# Reading a nanobody interface on an Asp23/Gls24 protein

Our target is an Asp23/Gls24 family envelope stress response protein from Erysipelotrichaceae, possibly just one domain of it.

Target sequence: MAQDYVVLNEKNENGLIAINKTVFKSIAEISIDDIENAIRVPQARFTKPLTVKVDDNQLHITADIKVKYGANVAATCELVQNKIYENIVFMTGFKPADVTVNVIDFEI

Starting nanobody, numbered sequentially rather than by an antibody scheme: QVQLQESGGGLVQAGGSLRLSCAASGSISSGALDGWYRQAPGKQREFVAISLGDRTLYAGSVKGRFTISRDNAKNTVYLQMNSLEPEDTAVYYCNVQDGDDDYWGQGTQVTVSA

Predicted starting complex, target first:
């Protein structure tokens, strides 16, 4: 079931703790910007380079990036993937089910 | 509808300090994500700091020099900027994400002279 948020706890006397998927989008964007050879693709009307989906309380992140020409592509993608995962866990305590990084172009 | 208004920008000499304030005009949930971003002329807007609850993240270029905080009684988010460098010159924007709502201020200019 698709959701606009993840739930961090079982419902109790005090209710639920939930984190909107826009928070994860922001953390992912920040994480990409921290990787020197990765270039974040700007979101536009018909271009959505960062997708955050929550289905059955499972968090799925897909990031389309550009890589600087001449950089090690596999290493750059791994750094981006790890940074997104680590920052989300650090900021929210919630572990993504997966983080997918796609290289869509190179920056000269 | 929440409105954000930044203040505290200005001209400062390198090595100096400034404190930016971001006053919110309405109620913000305890789970909101607070943020500061900046944009220098001709560059993309870049991340400076975010805060979610008691967790904070900083851009590497400002870590150890800048501190984000919130005063709930005043409904205000702060950015304390110490040891300012000319490279910190930019328009600084406050951001608050409260559920599906994404609020931005109009920006405040910070200029750091050599």
């Amino acid at each position: 079931m698709a959701q606009d948020y993840v739930v961090l706890n079982e419902k109790n006397e005090n209710g639920l703790i939930a984190i909107n998927k826009t928070v994860f989008k922001s953390i992912a964007e920040i994480s990409i910007d921290d990787i020197e050879n990765a270039i974040r693709v700007p979101q536009a009307r018909f271009t959505k380079p960062l997708t955050v989906k929550v289905d059955d309380n499972q968090l799925h992140i897909t990031a389309d990036i550009k890589v600087k020409y001449g950089a090690n592509v596999a290493a750059t993608c791994e750094l981006v993937q790890n940074k997104i995962y680590e920052n989300i866990v650090f900021m929210t305590g919630f572990k993504p089910a997966d983080v997918t990084v796609n290289v869509i172009d190179f920056e000269i | 509808q929440v409105q954000l208004q930044e203040s505290g920008g200005g001209l400062v000499q390198a090595g100096g300090s400034l404190r930016l304030s971001c006053a919110a005009s309405g109620s913000i949930s305890s789970g909101a994500l607070d943020g500061w971003y900046r944009q220098a002329p001709g560059k993309q807007r870049e991340f400076v700091a975010i805060s979610l609850g008691d967790r904070t993240l900083y851009a590497g270029s400002v870590k150890g020099r800048f501190t984000i905080s919130r005063d709930n009684a005043k409904n205000t988010v702060y950015l304390q900027m110490n040891s300012l460098e000319p490279e910190d010159t930019a328009v600084y924007y406050c951001n608050v994400q409260d559920g599906d709502d994404d609020y931005w201020g109009q920006g405040t200019q910070v200029t750091v002279s050599a």

The site is largely helical, with target residues T22, V23, S26, I27 and I30 in one stretch and N87, F90 and M91 in another. Beside them runs a strand carrying A18, I19 and N20.

All the structures and binding effects we discuss come from prediction, not from experiments. We compare each mutant with the parent, our best design so far.

## R55Y

We begin in the binder's CDR2, where R55Y is computed to be unfavorable. Arginine lies against target F90 and M91, while tyrosine keeps only M91. Perhaps a rigid ring follows this surface less well than a flexible chain.

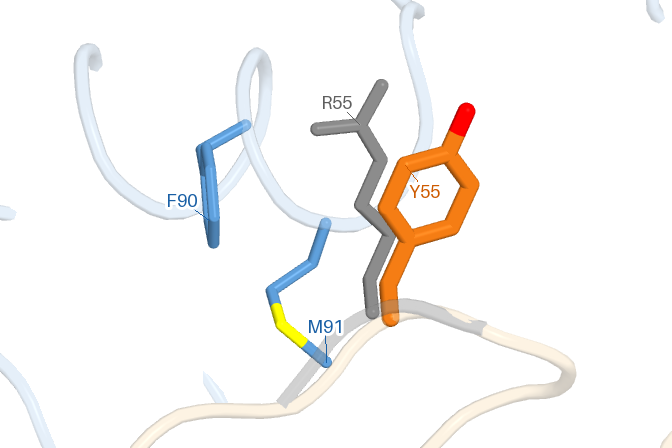
R55Y beside target F90 and M91, with the old side chain gray, the new one orange and target residues blue. Here and below, any dashes link polar atoms that lie close in one sampled model; the text follows the consensus of the predictions, so the two can differ.

## Q97S

With Q97S, in CDR3, predicted affinity is lower. Glutamine hydrogen-bonds to target S26, which serine only grazes. Serine is polar too, but apparently too short.

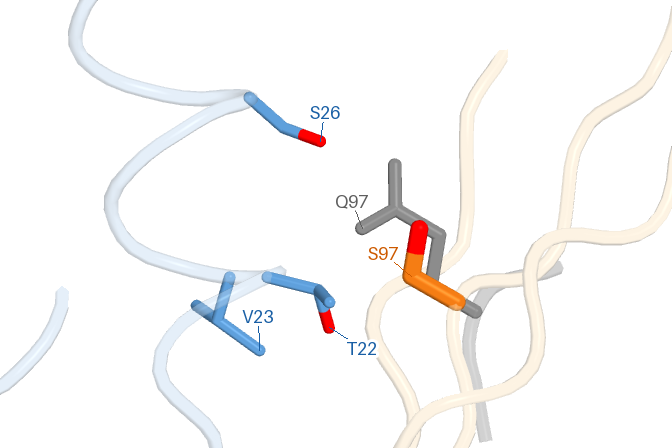
Q97S with target T22, V23 and S26.

## R55I

R55I underperforms in silico. Isoleucine still rests on target F90 and M91, so packing alone seems insufficient here. Elsewhere, binder D100 loses its hydrogen bond to target N20.

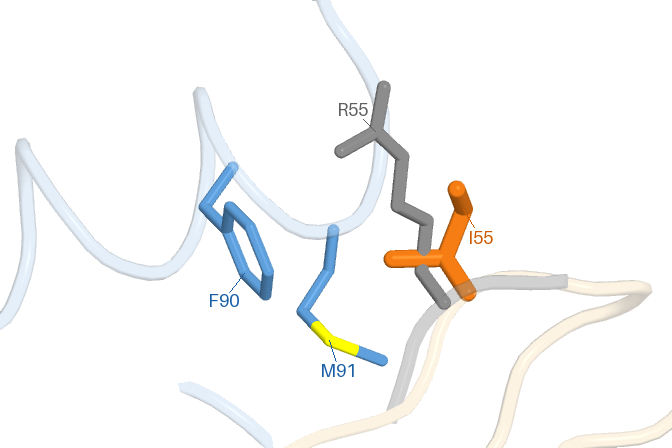
R55I with target F90 and M91.

## L33F/I50V/R55Q

Combine L33F, I50V and R55Q, and the modelled interaction gets much weaker. In the parent, CDR1's L33 meets target V23, I50 covers I30 and M91, and R55 lies on F90 and M91. The mutant has no reliable pose, and we cannot single out a cause.

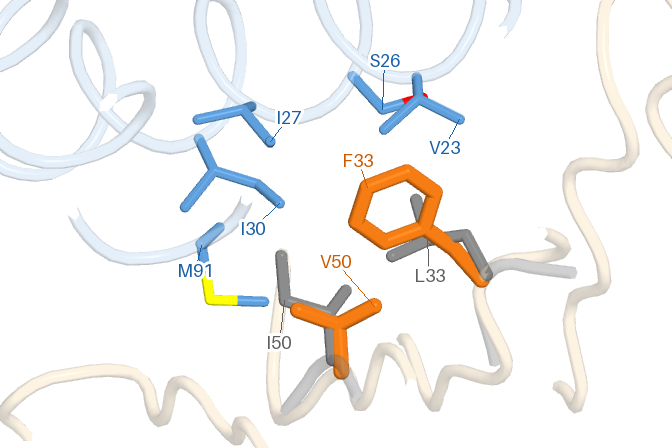
L33F and I50V, laid onto the parent's pose, with target V23, S26, I27, I30 and M91.

## I50S

Predicted affinity is lower for I50S. This CDR2 isoleucine sits against target I30 and M91, both nonpolar, and serine hardly reaches either, probably leaving the patch poorly covered. Binder D100 again loses its bond to target N20.

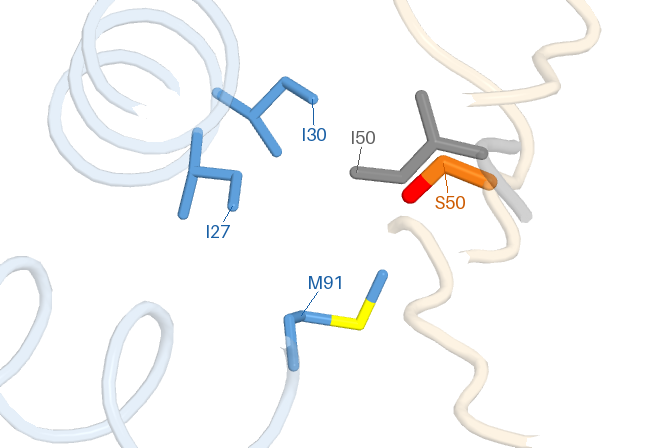
I50S with target I27, I30 and M91.

## L57I

L57I, also in CDR2, leaves predicted affinity essentially unchanged. Leucine contacts target N87 and M91, and isoleucine adds I30 and F90. Notice that touching more residues brings no clear gain, so we keep leucine.

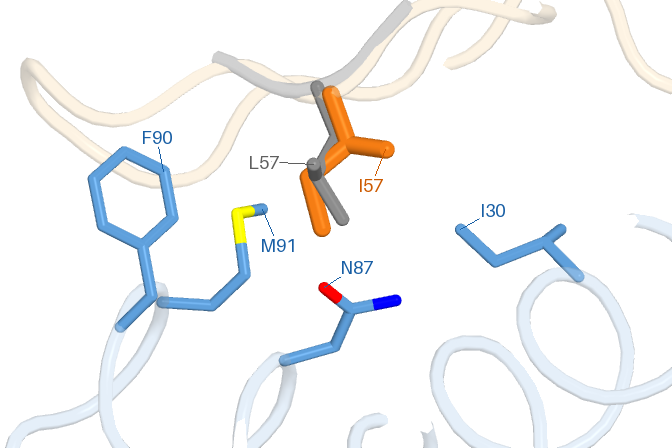
L57I with target I30, N87, F90 and M91.

## S51T/T56D/L57F

The CDR2 mutant S51T/T56D/L57F is computed to be strongly unfavorable. Originally S51 brushes target M91, T56 brushes F90 and M91, and L57 leans on N87 and M91. The mutant cannot be placed with confidence, so its contacts offer no explanation.

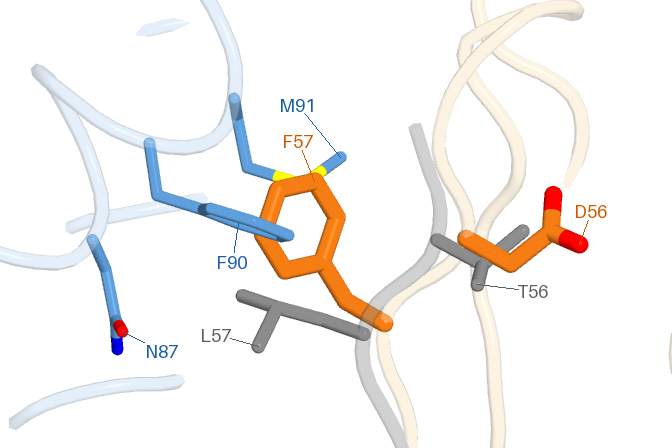
L57F and T56D, laid onto the parent's pose, with target N87, F90 and M91.

## L33D

L33D alone makes the modelled interaction far weaker, and no dependable pose emerges. Leucine gives target V23 a hydrophobic partner. Aspartate would put a charge there, which is likely costly to shield from water.

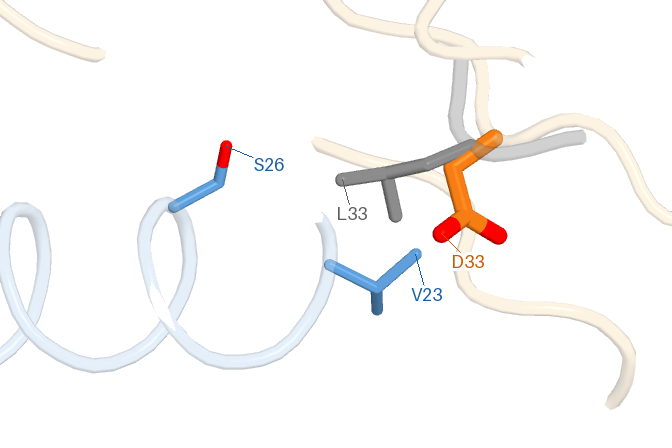
L33D, laid onto the parent's pose, with target V23 and S26.

## R55L/Q97A/G99N

R55L/Q97A/G99N underperforms badly in silico. The parent uses R55 against target F90 and M91, Q97 to bond with S26, and the G99 backbone to bond with T22. Alanine cannot make glutamine's bond, but with the pose uncertain and the changes combined, that is only one possible cause.

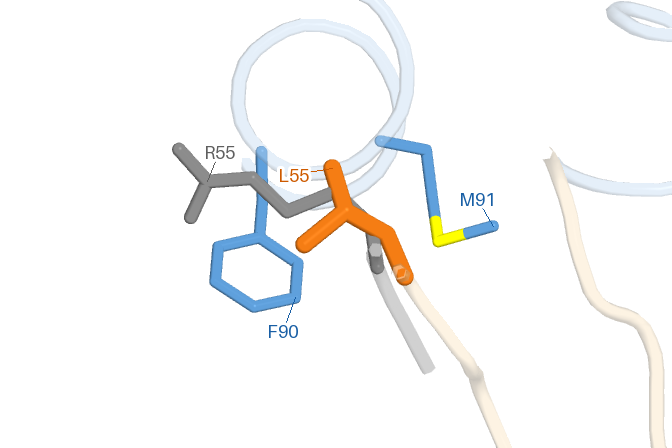
R55L with target F90 and M91.

## T56P/L57Y/G99S

For T56P/L57Y/G99S, predicted affinity is much lower. Yet Y57 retains target N87 and M91, adds I30, and hydrogen-bonds to D34. S99 preserves the backbone bond to T22, while P56 skims F90 and loses threonine's light contact with M91. These contacts do not account for so large a drop.

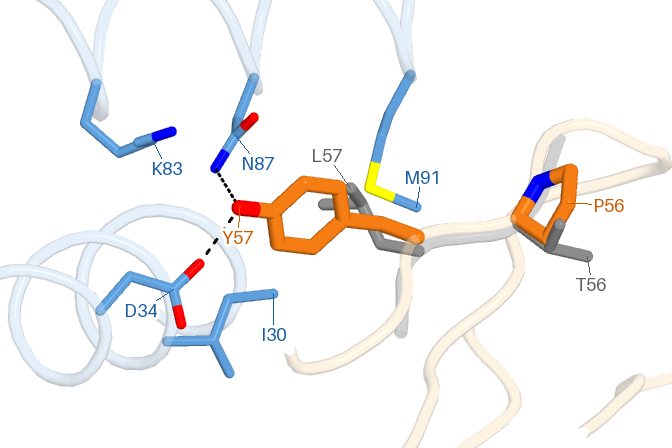
L57Y and T56P with target I30, D34, K83, N87 and M91.

## L57F

On its own, L57F is computed to be highly unfavorable. Phenylalanine keeps target N87 and M91 and adds F90, while binder D100 loses its bond to N20. Every mutant with a ring at 57 has fared poorly, whereas isoleucine is tolerated, so aromatic bulk may disturb how the nanobody sits.

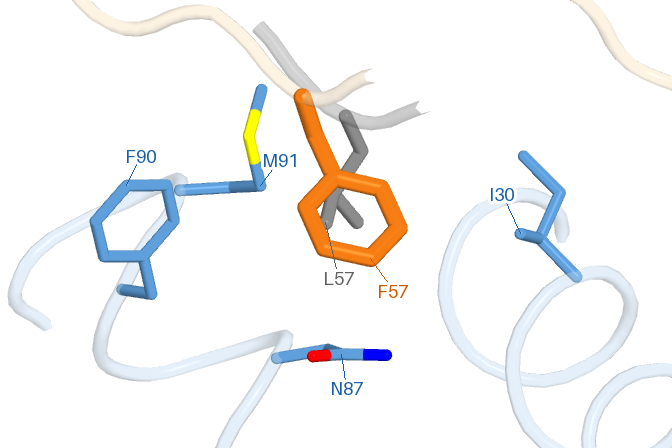
L57F with target I30, N87, F90 and M91.

## I50F/S51I/R55Y

The modelled interaction gets far weaker with I50F/S51I/R55Y. All these positions originally touch target M91, with I50 also on I30 and R55 on F90. Crowding is plausible, but there is no trustworthy pose to check, and R55Y already carries a penalty alone.

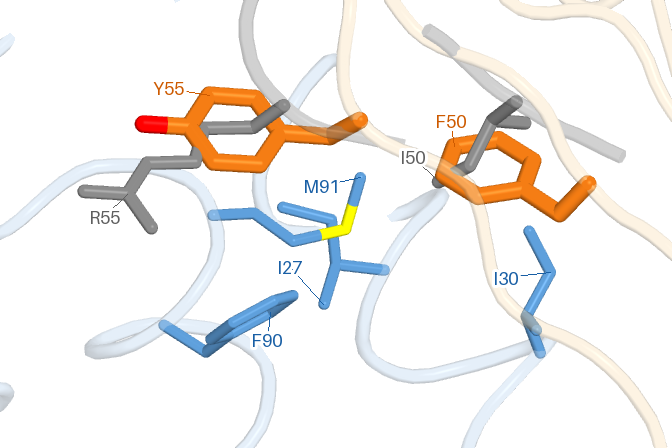
I50F and R55Y with target I27, I30, F90 and M91.

## L33Y/L52A/T56N

L33Y/L52A/T56N underperforms by a wide margin in silico. It enlarges the partner of target V23, shortens a CDR2 leucine resting on M91, and replaces a threonine at the edge of F90 and M91. Again the placement is uncertain, and the effects cannot be separated.

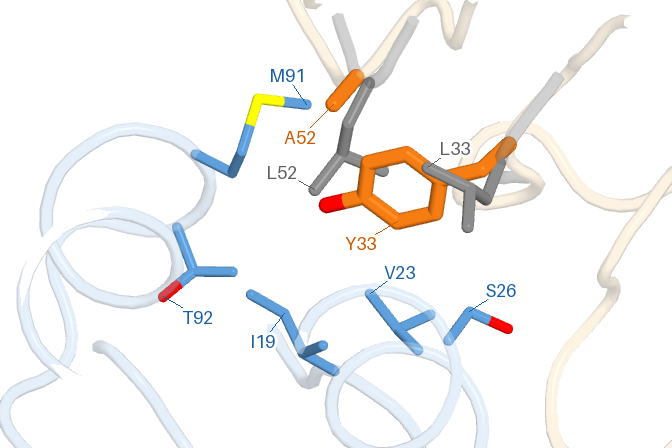
L33Y and L52A, laid onto the parent's pose, with target I19, V23, S26, M91 and T92.

## G31T/G53L/D100L

G31T/G53L/D100L outperforms the parent in silico and takes its place. In CDR1, G31 has no steady contact, whereas T31 lightly touches target I17, A18 and I19. Position 53, in CDR2, makes no lasting contact either way, but neighboring L52 now reaches I19.

In CDR3, D100L removes a negative charge near target D4 and trades the N20 hydrogen bond for a glancing contact. Either better coverage of I19 or reduced repulsion might help; this mutant cannot tell us which.

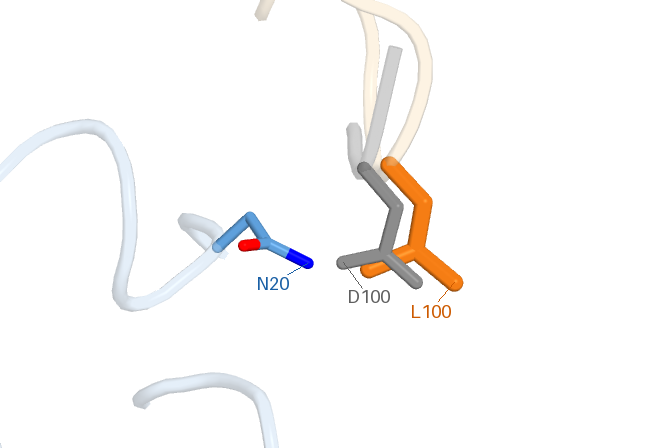
D100L with target N20.

## L100D

Now L100D restores the aspartate, and predicted affinity is higher still, giving us a new parent. Leucine grazes target N20; aspartate grazes N20 and T22 without recovering its old hydrogen bond. Meanwhile, binder T31 settles onto I19 and the G99 backbone bond to T22 returns.

Aspartate may simply suit this polar edge better. The earlier gain therefore appears to come from G31T, G53L or both.

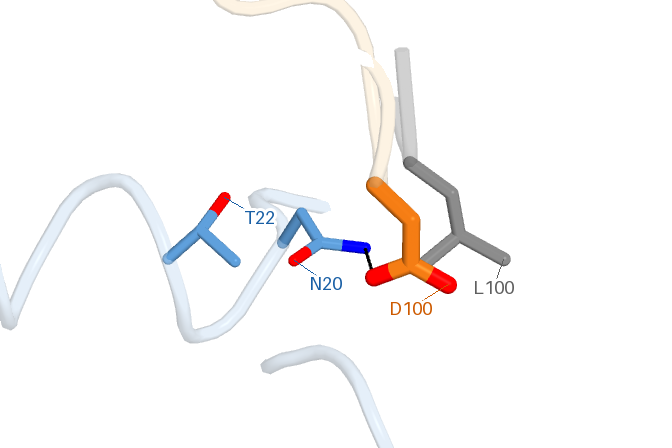
L100D with target N20 and T22.

## T56S

T56S is computed to be about neutral. Threonine and serine both just skim target F90 and M91, suggesting that the methyl group matters little. We keep T56.

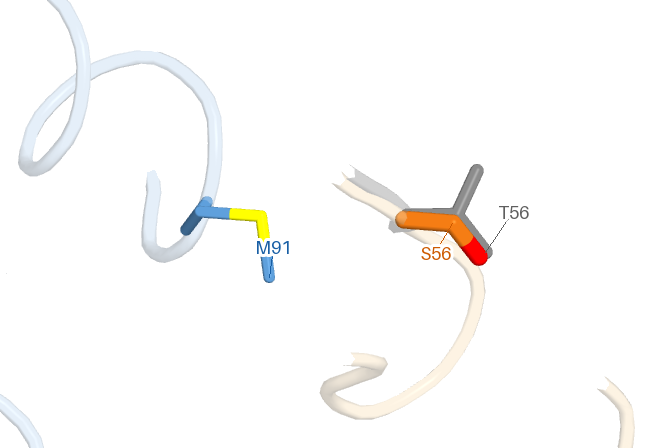
T56S with target M91.

## What the target asks of a binder

The best design carries G31T/G53L. Its predicted affinity is much higher than the starting nanobody's, and its interface is modelled with confidence.

Final sequence: QVQLQESGGGLVQAGGSLRLSCAASGSISSTALDGWYRQAPGKQREFVAISLLDRTLYAGSVKGRFTISRDNAKNTVYLQMNSLEPEDTAVYYCNVQDGDDDYWGQGTQVTVSA

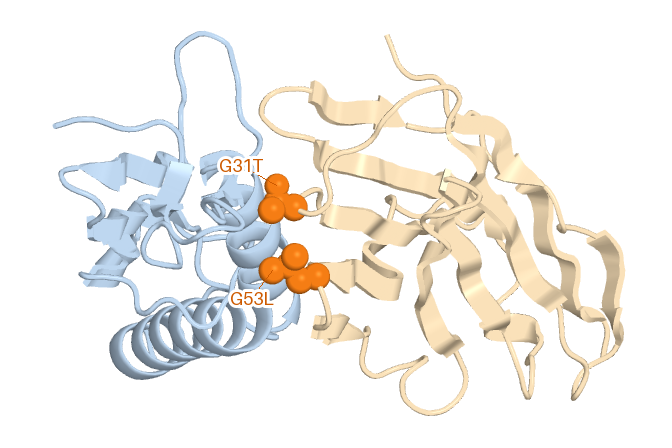
The final complex, target pale blue and binder pale orange, with side chains that differ from the start as orange spheres.

The predictions favor aliphatic side chains on the target's hydrophobic patch: binder L33 on V23, I50 on I30 and M91, and leucine or isoleucine at 57 on N87 and M91. Framework F47, never varied, also covers I30. They favor T31 and L53 as a pair, with T31 and L52 resting on target I19, although L53 has no evident contact role.

Around that patch, they favor long polar side chains. Binder Q97 reaches target S26, and R55, in the final model, lies on M91 while hydrogen-bonding to the F90 backbone. The G99 backbone bonds to T22, aspartate is preferred over leucine at 100, and 56 accepts threonine or serine.

What they suggest avoiding is a negative charge at 33, a small polar residue at 50, a shortened side chain at 97, tyrosine or isoleucine at 55, and an aromatic ring at 57, even when it adds contacts.